# Reading an antibody interface on a carrier domain-containing protein

Target, a carrier domain-containing protein (possibly just one domain of it): MPFQPEEVRETVLGIIQQLAPEPERFDSAKDLNLVNDLGFHSLALLELAFAIEDDFDLPPIDEETGRGIQTTEQVLEYVLGQLAEQDELVSP

Starting antibody Fv: VH: QVQLVQSGAEVKKPGASVKVSCKASGYTFLEYVMHWVRQAPGQGLEWMGRILPFSGRTKYAPRLQDRVTMTRDTSTSTVYMELSSLRSEDTAVYYCARQILIPYIPMDYWGQGTTVTVSS VL: DVVMTQSPLSLPVTLGQPASISCKSSQSLLRSDGKTYLNWFQQRPGQSPRRLIYEVSNRASGVPDRFSGSGSGTDFTLKISRVEAEDVGVYYCMQSTKKPLTFGQGTRLEIK

Predicted starting complex, target first:
Amino acid sequence: MPFQPEEVRETVLGIIQQLAPEPERFDSAKDLNLVNDLGFHSLALLELAFAIEDDFDLPPIDEETGRGIQTTEQVLEYVLGQLAEQDELVSP
Amino acid sequence: QVQLVQSGAEVKKPGASVKVSCKASGYTFLEYVMHWVRQAPGQGLEWMGRILPFSGRTKYAPRLQDRVTMTRDTSTSTVYMELSSLRSEDTAVYYCARQILIPYIPMDYWGQGTTVTVSS
Amino acid sequence: DVVMTQSPLSLPVTLGQPASISCKSSQSLLRSDGKTYLNWFQQRPGQSPRRLIYEVSNRASGVPDRFSGSGSGTDFTLKISRVEAEDVGVYYCMQSTKKPLTFGQGTRLEIK
């Protein structure tokens, strides 16, 4: 059953907040830098990738694409794009 | 040398809870997911859930979601699985099994198992 | 849930002869990355499970080359080219494409 975009947003942002080393700066209304604003380091980013892939049944992200994802909204855009490509996203 | 050493056998009454530990050594604890899998006597294997070691984020099998809790203590490299409201059908051997976060290759090493017996 | 169905459930084999175990999934195990997350485990009597095969056909470290895996989509096979005494045990397929992770019911291999 395809995902609703609002549900994807809630889930992605919830995962980011739960996994963030510095969660007190989290604000779902802002596009935050994972490293600089939320304190993600290499192990936390690894778990973030795993959790996203695991919750949405997505394949592992390639290294180059992963390096280009630096903010909370970019994570969401990536997930939405992957789900749409797989016909797992309800179109608005 | 990789070791996953689980706590000893438990005998419980229906309605009680059990908490099984799995102590890891010989590898980088924070690089591996921990799964829990159980096996009722004479039966096959049932996945119960997994815990991410750094964040503590869990995912549970839907059949068990309301009764299972997984935690970890990174300072002792130990993972715990707690199952509440025990029933006789929860009698099983409980295994921890690790999975490396990257690449996605599941359950490469298993603990020795912990027998939990639920009887009145 | 993805249902994994093994056959046969009991497999008596003469030492030195081949053995073949079938595993079928209720839905395709192919993911969008082109990989199929079908795994095989061995459980010797009184022991914990041991991983034999991952991603359909890749042998885990330390697994003898007499073990091989094949298949695609929903149909998979584990083969032992020449059964040895230490191969006695129960063999499980397991899918890790979707949650919850699910195992087949097991195939007991015995020497007759």

The site is largely helical. It combines hydrophobic side chains, including Leu19, Leu43, Leu46 and Phe50, with the acidic Glu47, Glu53, Asp54 and Asp55. A neighboring loop presents Asp57, Leu58, Pro59 and Pro60.

Antibody residues are marked VH or VL and numbered sequentially along each chain, while unmarked residues belong to the target. Each step makes one or more changes to the template, the best design so far. All structures and effects on binding are a prediction model's plausible guesses, not measurements.

## The hydrophobic patch and the proline loop

Problem 1. What happens when VH L30I and VH I102V are made together?

Solution. The variant ranks about level with the template, which is kept. In CDR-H1, VH Ile30 rests against Leu43 as the leucine does. In CDR-H3, the shorter VH Val102 loses hold of Leu46, while VH Gln99 gains contact with Phe50 and VL Lys99 with Asp57. The Leu46 contact appears either minor or easily offset.

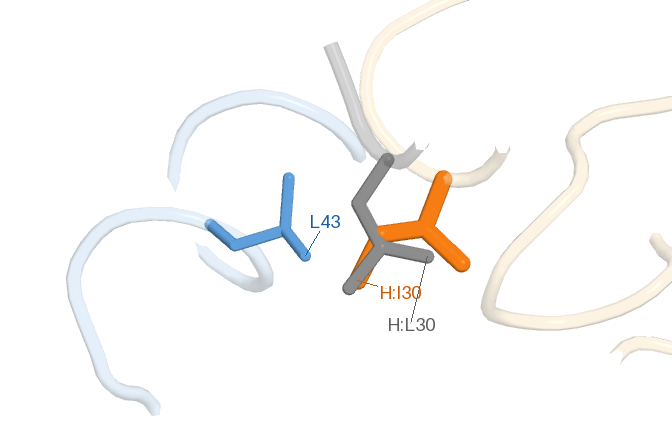
VH L30I beside Leu43, with the old side chain in gray, the new one in orange and the target in blue. Each close-up shows one of several predicted models, with close polar atoms joined by dashes; the discussion ignores those that don't recur across predictions.

Problem 2. How does VH L101Y fare alongside VL D33N?

Solution. The pair is predicted to be tolerated, without benefit, and is not adopted. VH Tyr101 keeps the leucine's contact with Phe50 but trades Glu47 for Leu46 and Pro60. VL Asn33 lies against Pro59, like the aspartate. Elsewhere, VL gains contacts on both prolines, while VH Ser55 leaves Leu19 and VH Tyr104 leaves Phe50, so gains and losses may cancel.

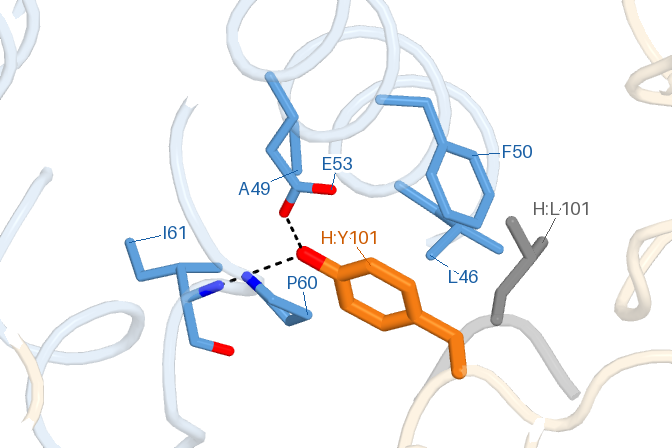
VH L101Y near Leu46, Phe50 and Pro60, with the old binder laid onto the new pose.

Problem 3. What is the effect of two larger aromatics, VH L52Y and VH I102W?

Solution. The variant ranks worse and is dropped. VH Tyr52 still covers Glu47 and Phe50, and VH Trp102 reaches beyond Leu46 to Glu63 and Ile61, hydrogen bonding to the latter's backbone. However, VH Phe54 and VH Ser55 lose their backbone hydrogen bonds to Glu47. The added bulk may unseat CDR-H2, though neither change can be blamed alone.

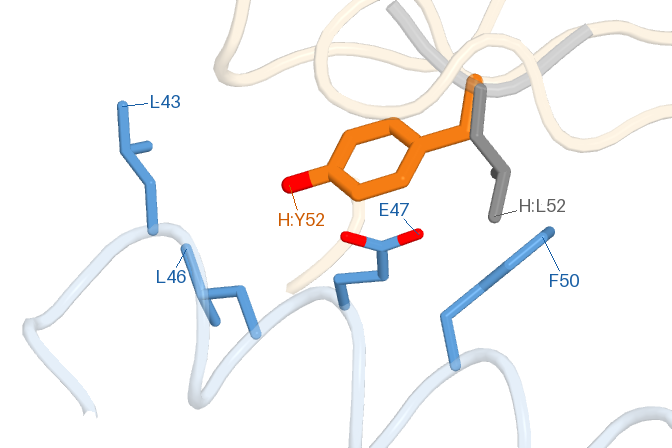
VH L52Y near Glu47 and Phe50, with the old binder laid onto the new pose.

Problem 4. What does VL D33N do by itself?

Solution. It outperforms the template in silico and is carried forward. Aspartate and asparagine both sit against Pro59, while VH Tyr104 gains Pro60 and VL Ser32 loses its packing against Gln86. A neutral amide plausibly suits this acidic target better than another negative charge. The result also suggests that VH L101Y cancels this benefit in step 2.

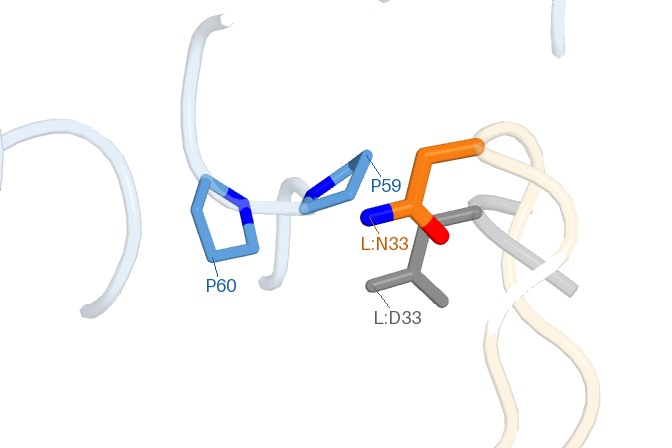
VL D33N beside Pro59 and Pro60.

## CDR-H2 and the acidic helix

Problem 5. How does the design respond to VH S55G with VL K99R?

Solution. The modelled interface deteriorates, so the template stays. VH Ser55 touches Leu19 and hydrogen bonds to Glu47 through both backbone and hydroxyl, whereas glycine only grazes Glu47. VL Lys99 forms salt bridges with Asp54 and Asp57, which the arginine hardly reaches despite its equal charge. Either loss could explain the decline.

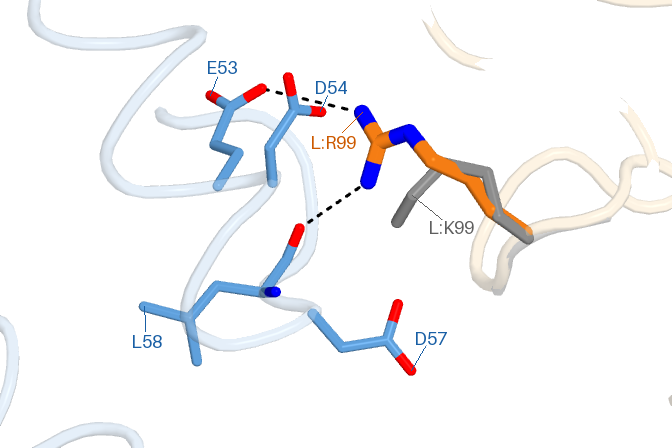
VL K99R near Glu53, Asp54 and Asp57, with the old binder laid onto the new pose.

Problem 6. What follows from removing a side chain with VH R50G?

Solution. The ranking hardly moves, and the template is retained. The salt bridge from VH Arg50 to Asp54 disappears, and glycine makes no lasting contact in its place. That bridge seems dispensable, perhaps because VL Lys99 also pairs with Asp54.

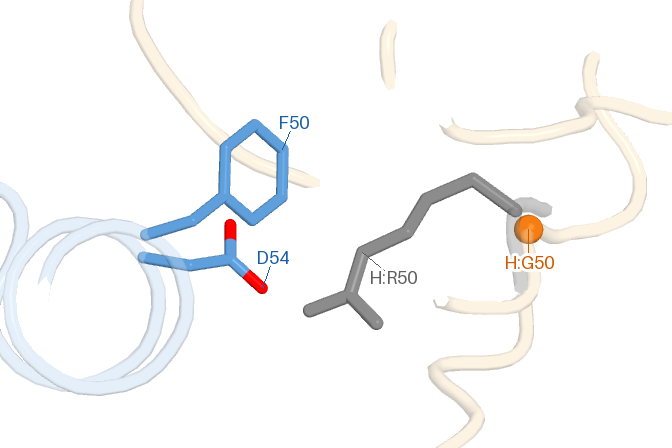
VH R50G beside Phe50 and Asp54.

Problem 7. Where does VH S55L place the design?

Solution. It underperforms in silico and is set aside. Leucine preserves the Leu19 contact and the backbone hydrogen bond to Glu47, but has no hydroxyl to offer that carboxylate. VH Arg57 also loses packing against Gln18, and VL Ser32 its bond to Gln86. The missing hydroxyl, the extra bulk or both may be responsible.

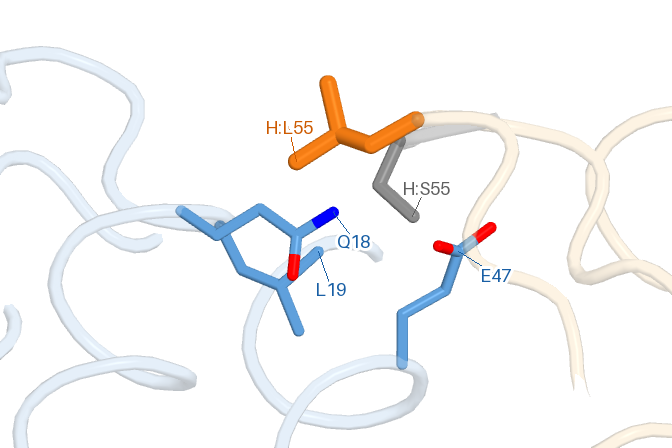
VH S55L among Gln18, Leu19 and Glu47.

Problem 8. What comes of pairing VH S55R with VL S32Q?

Solution. The pair ranks about the same and is not kept. The pose shifts, and VH Arg55 lies against Glu47 without serine's hydrogen bonds. VL Gln32 engages Glu85 instead of Gln86, and VH Arg57 leaves Gln18 while gaining a salt bridge to Asp54. The new arrangement apparently compensates for the lost bonds.

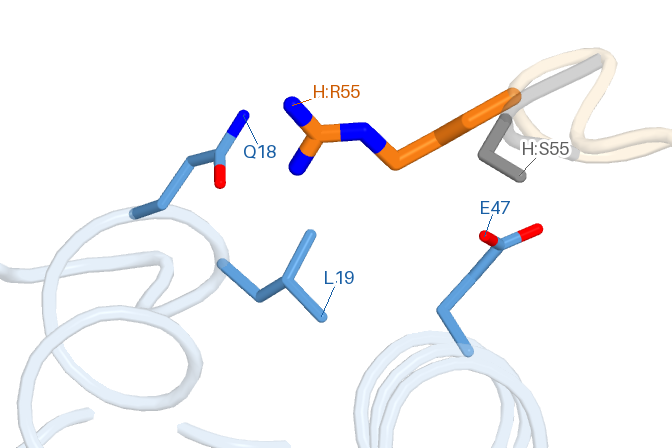
VH S55R near Gln18, Leu19 and Glu47, with the old binder laid onto the new pose.

Problem 9. How does VH S55D compare with the template?

Solution. It ranks far worse and is rejected. The model cannot place the antibody reliably, so there are no new contacts to read. The likely cause is repulsion: a carboxylate now occupies the position from which serine hydrogen bonds to the negatively charged Glu47.

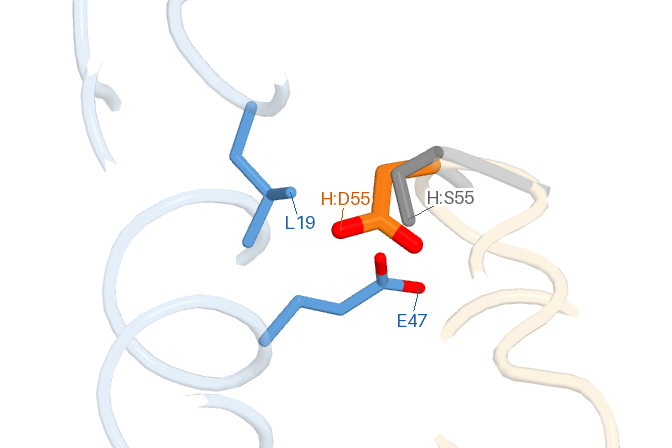
VH S55D near Leu19 and Glu47, with the variant laid onto the template's pose.

## CDR-L1 along the target loop

Problem 10. What does exchanging rings through VL Y37H do?

Solution. The change is predicted to be neutral, leaving the template in place. Tyrosine only brushes Pro60, whereas histidine settles against it in a shifted pose. Meanwhile, VH Leu30 loses Leu43, VH Ser55 loses Leu19, and VH Phe54 loses its backbone bond to Glu47. A closer fit here may be paid for across the interface.

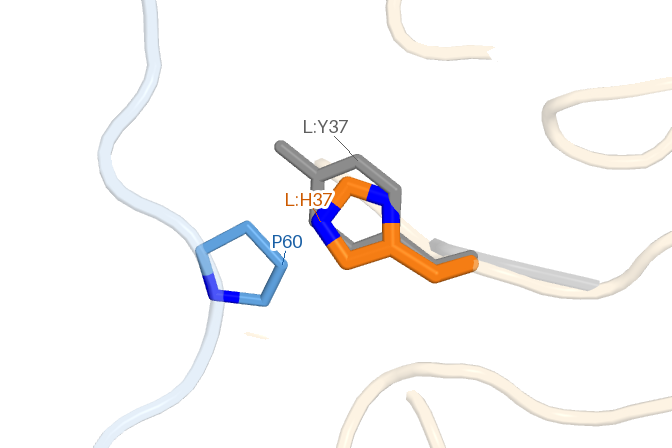
VL Y37H beside Pro60, with the old binder laid onto the new pose.

Problem 11. How do VH L101N and VL R31H perform together?

Solution. They roughly match the template in silico and are not adopted. VH Asn101 keeps Phe50 and exchanges Glu47 for Leu46. VL His31 preserves the arginine's hydrogen bond to the Asp57 backbone, while its packing moves from Asp57 to Pro59. The retained contacts may explain why such different side chains pass.

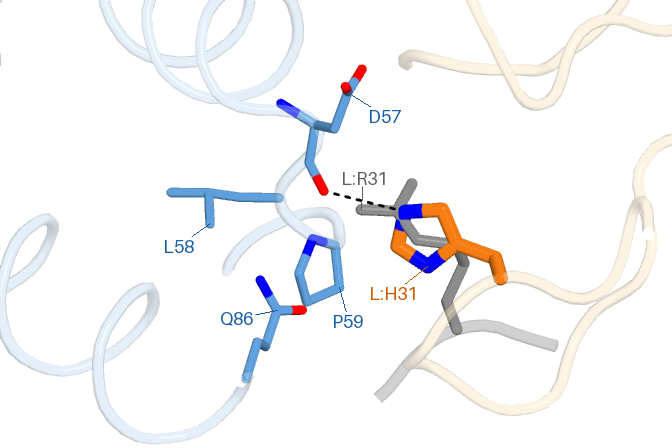
VL R31H near Asp57, Leu58 and Pro59.

## Around Ala51 and Phe50

Problem 12. What is the outcome of VH R57Y?

Solution. The variant ranks far better and becomes the template. The arginine lies along Ile15, Gln18 and Leu19, with a hydrogen bond to Gln18 and a salt bridge to Asp55. Tyrosine keeps that packing, extends it to Ala51 and Asp55, and hydrogen bonds to Asp55. Its rigid ring probably fills this partly hydrophobic space well enough to outweigh losing the Gln18 bond and the Asp55 salt bridges, including that of VH Lys59.

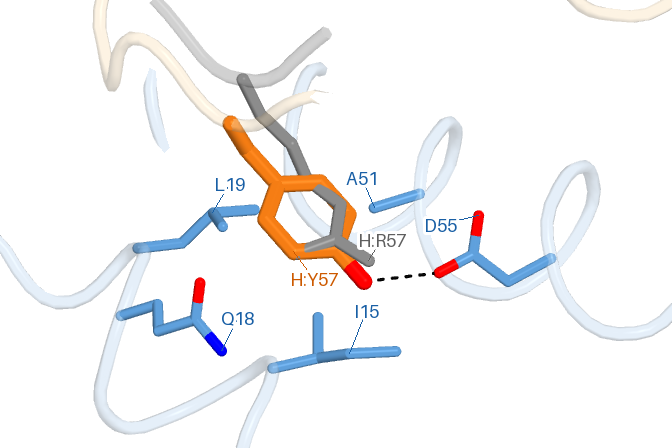
VH R57Y among Ile15, Gln18, Leu19, Ala51 and Asp55.

Problem 13. How does CDR-H3 respond to VH I102D?

Solution. Aspartate is predicted to be tolerated, but the template stands. In this background VH Ile102 only skims Phe50, and aspartate does likewise. VH Leu101 loses Leu46 and VH Tyr104 loses a bond to the Glu53 backbone, at no evident cost. Such a loosely engaged position can probably leave its charge in solvent.

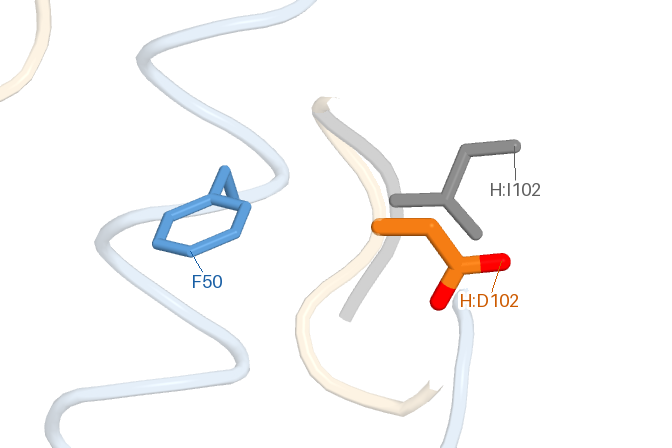
VH I102D near Phe50.

Problem 14. What happens with VH V33D and VH L52D?

Solution. The pair is predicted to be severely damaging and is discarded. In the template, VH Val33 and VH Leu52 both press against Phe50, and the leucine also meets Glu47. With aspartates, no dependable pose emerges. Burying negative charges against an aromatic ring and beside a glutamate is probably costly, although this step cannot separate the two changes.

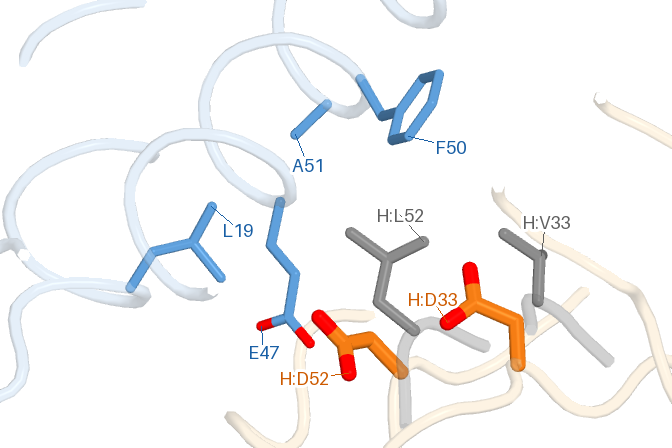
VH L52D and VH V33D near Glu47, Phe50 and Ala51.

Problem 15. Where does the combination of VH I102G and VH Y104H rank?

Solution. It ranks better, and both changes enter the template. VH Tyr104 lies along the loop from Asp57 to Pro60 and bonds to the backbones of Glu53 and Leu58. Histidine keeps the prolines, packs against Phe50 and Glu53, and hydrogen bonds to Glu53. VH Gly102 makes only glancing contacts. Elsewhere, VH Lys59 regains Asp55 and VL Arg31 bonds to the Leu58 backbone. Smaller residues may let CDR-H3 settle more comfortably, but the credit belongs to the pair.

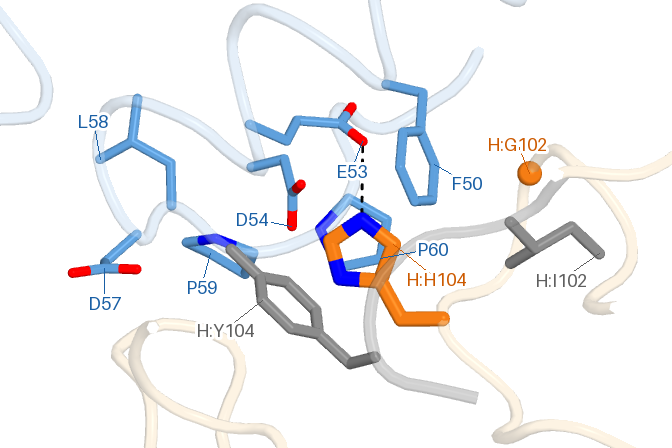
VH Y104H and VH I102G near Phe50, Glu53, Pro59 and Pro60.

## The flanking helices

Problem 16. What does the large ring introduced by VL S32W do?

Solution. The ranking is essentially unchanged, so serine stays. VL Ser32 scarcely reaches Pro59 and Gln86, while tryptophan lies against Glu85 and Gln86. Covering these polar, presumably exposed side chains seems to offer little reward.

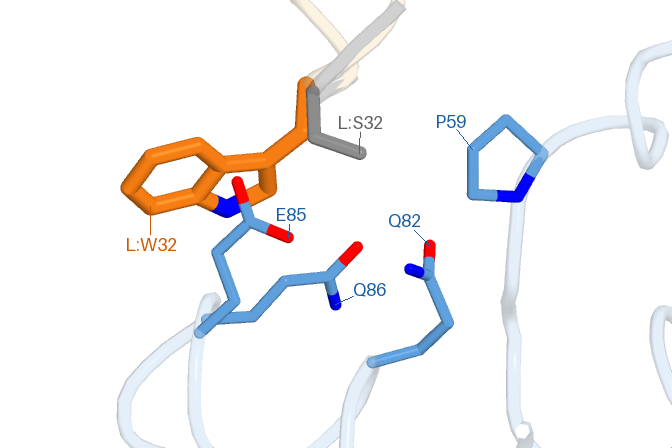
VL S32W near Pro59, Glu85 and Gln86.

Problem 17. How does VH Y57R fare in this template?

Solution. The modelled interface deteriorates, and tyrosine is retained. Arginine gains Ile15, a hydrogen bond to Gln18 and a salt bridge to Asp55, but gives up the ring's packing against Ala51 and Asp55. As in step 12, shape appears to matter more here than complementary charge.

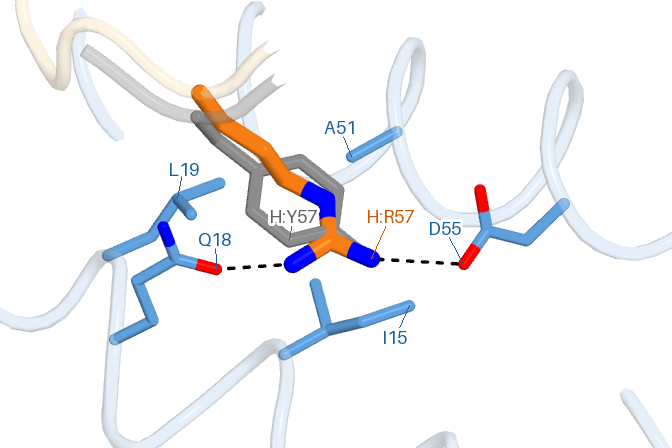
VH Y57R among Ile15, Gln18, Leu19, Ala51 and Asp55.

## The whole interface

The best design of the series carries VH R57Y, VH I102G, VH Y104H and VL D33N. It ranks far better than the start, and its interface is predicted with confidence.

Its sequence: VH: QVQLVQSGAEVKKPGASVKVSCKASGYTFLEYVMHWVRQAPGQGLEWMGRILPFSGYTKYAPRLQDRVTMTRDTSTSTVYMELSSLRSEDTAVYYCARQILGPHIPMDYWGQGTTVTVSS VL: DVVMTQSPLSLPVTLGQPASISCKSSQSLLRSNGKTYLNWFQQRPGQSPRRLIYEVSNRASGVPDRFSGSGSGTDFTLKISRVEAEDVGVYYCMQSTKKPLTFGQGTRLEIK

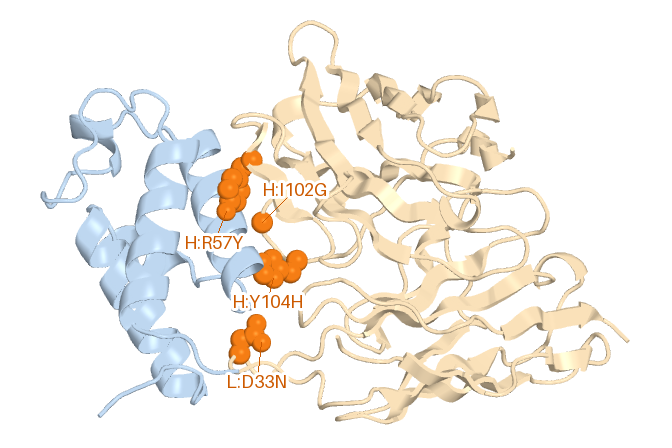
The final complex, with the target in pale blue, the binder in pale orange and side chains that differ from the start as orange spheres.

The predictions favor a hydrophobic center, with VH Val33 and VH Leu52 against Phe50, joined by the more permissive VH position 101. CDR-H2 carries much of the rest. VH Phe54 covers Pro21, His41 and Ala44, a small hydrogen bond donor at VH 55 suits Glu47, and tyrosine at VH 57 spans Leu19, Ala51 and Asp55.

Toward the proline loop, they favor neutral asparagine at VL 33, and histidine at VH 104 together with glycine at VH 102. Lysines at VH 59 and VL 99 complement the acidic helix, although not every salt bridge counts, as VH Arg50 shows.

Above all, the predictions argue against aspartate at VH 55 or at VH 33 and VH 52 together, even though it passes at the loosely engaged VH 102. They also disfavor leucine at VH 55, glycine there combined with arginine at VL 99, and paired large aromatics at VH 52 and VH 102. Extra contact at the rim brings no predicted gain by itself.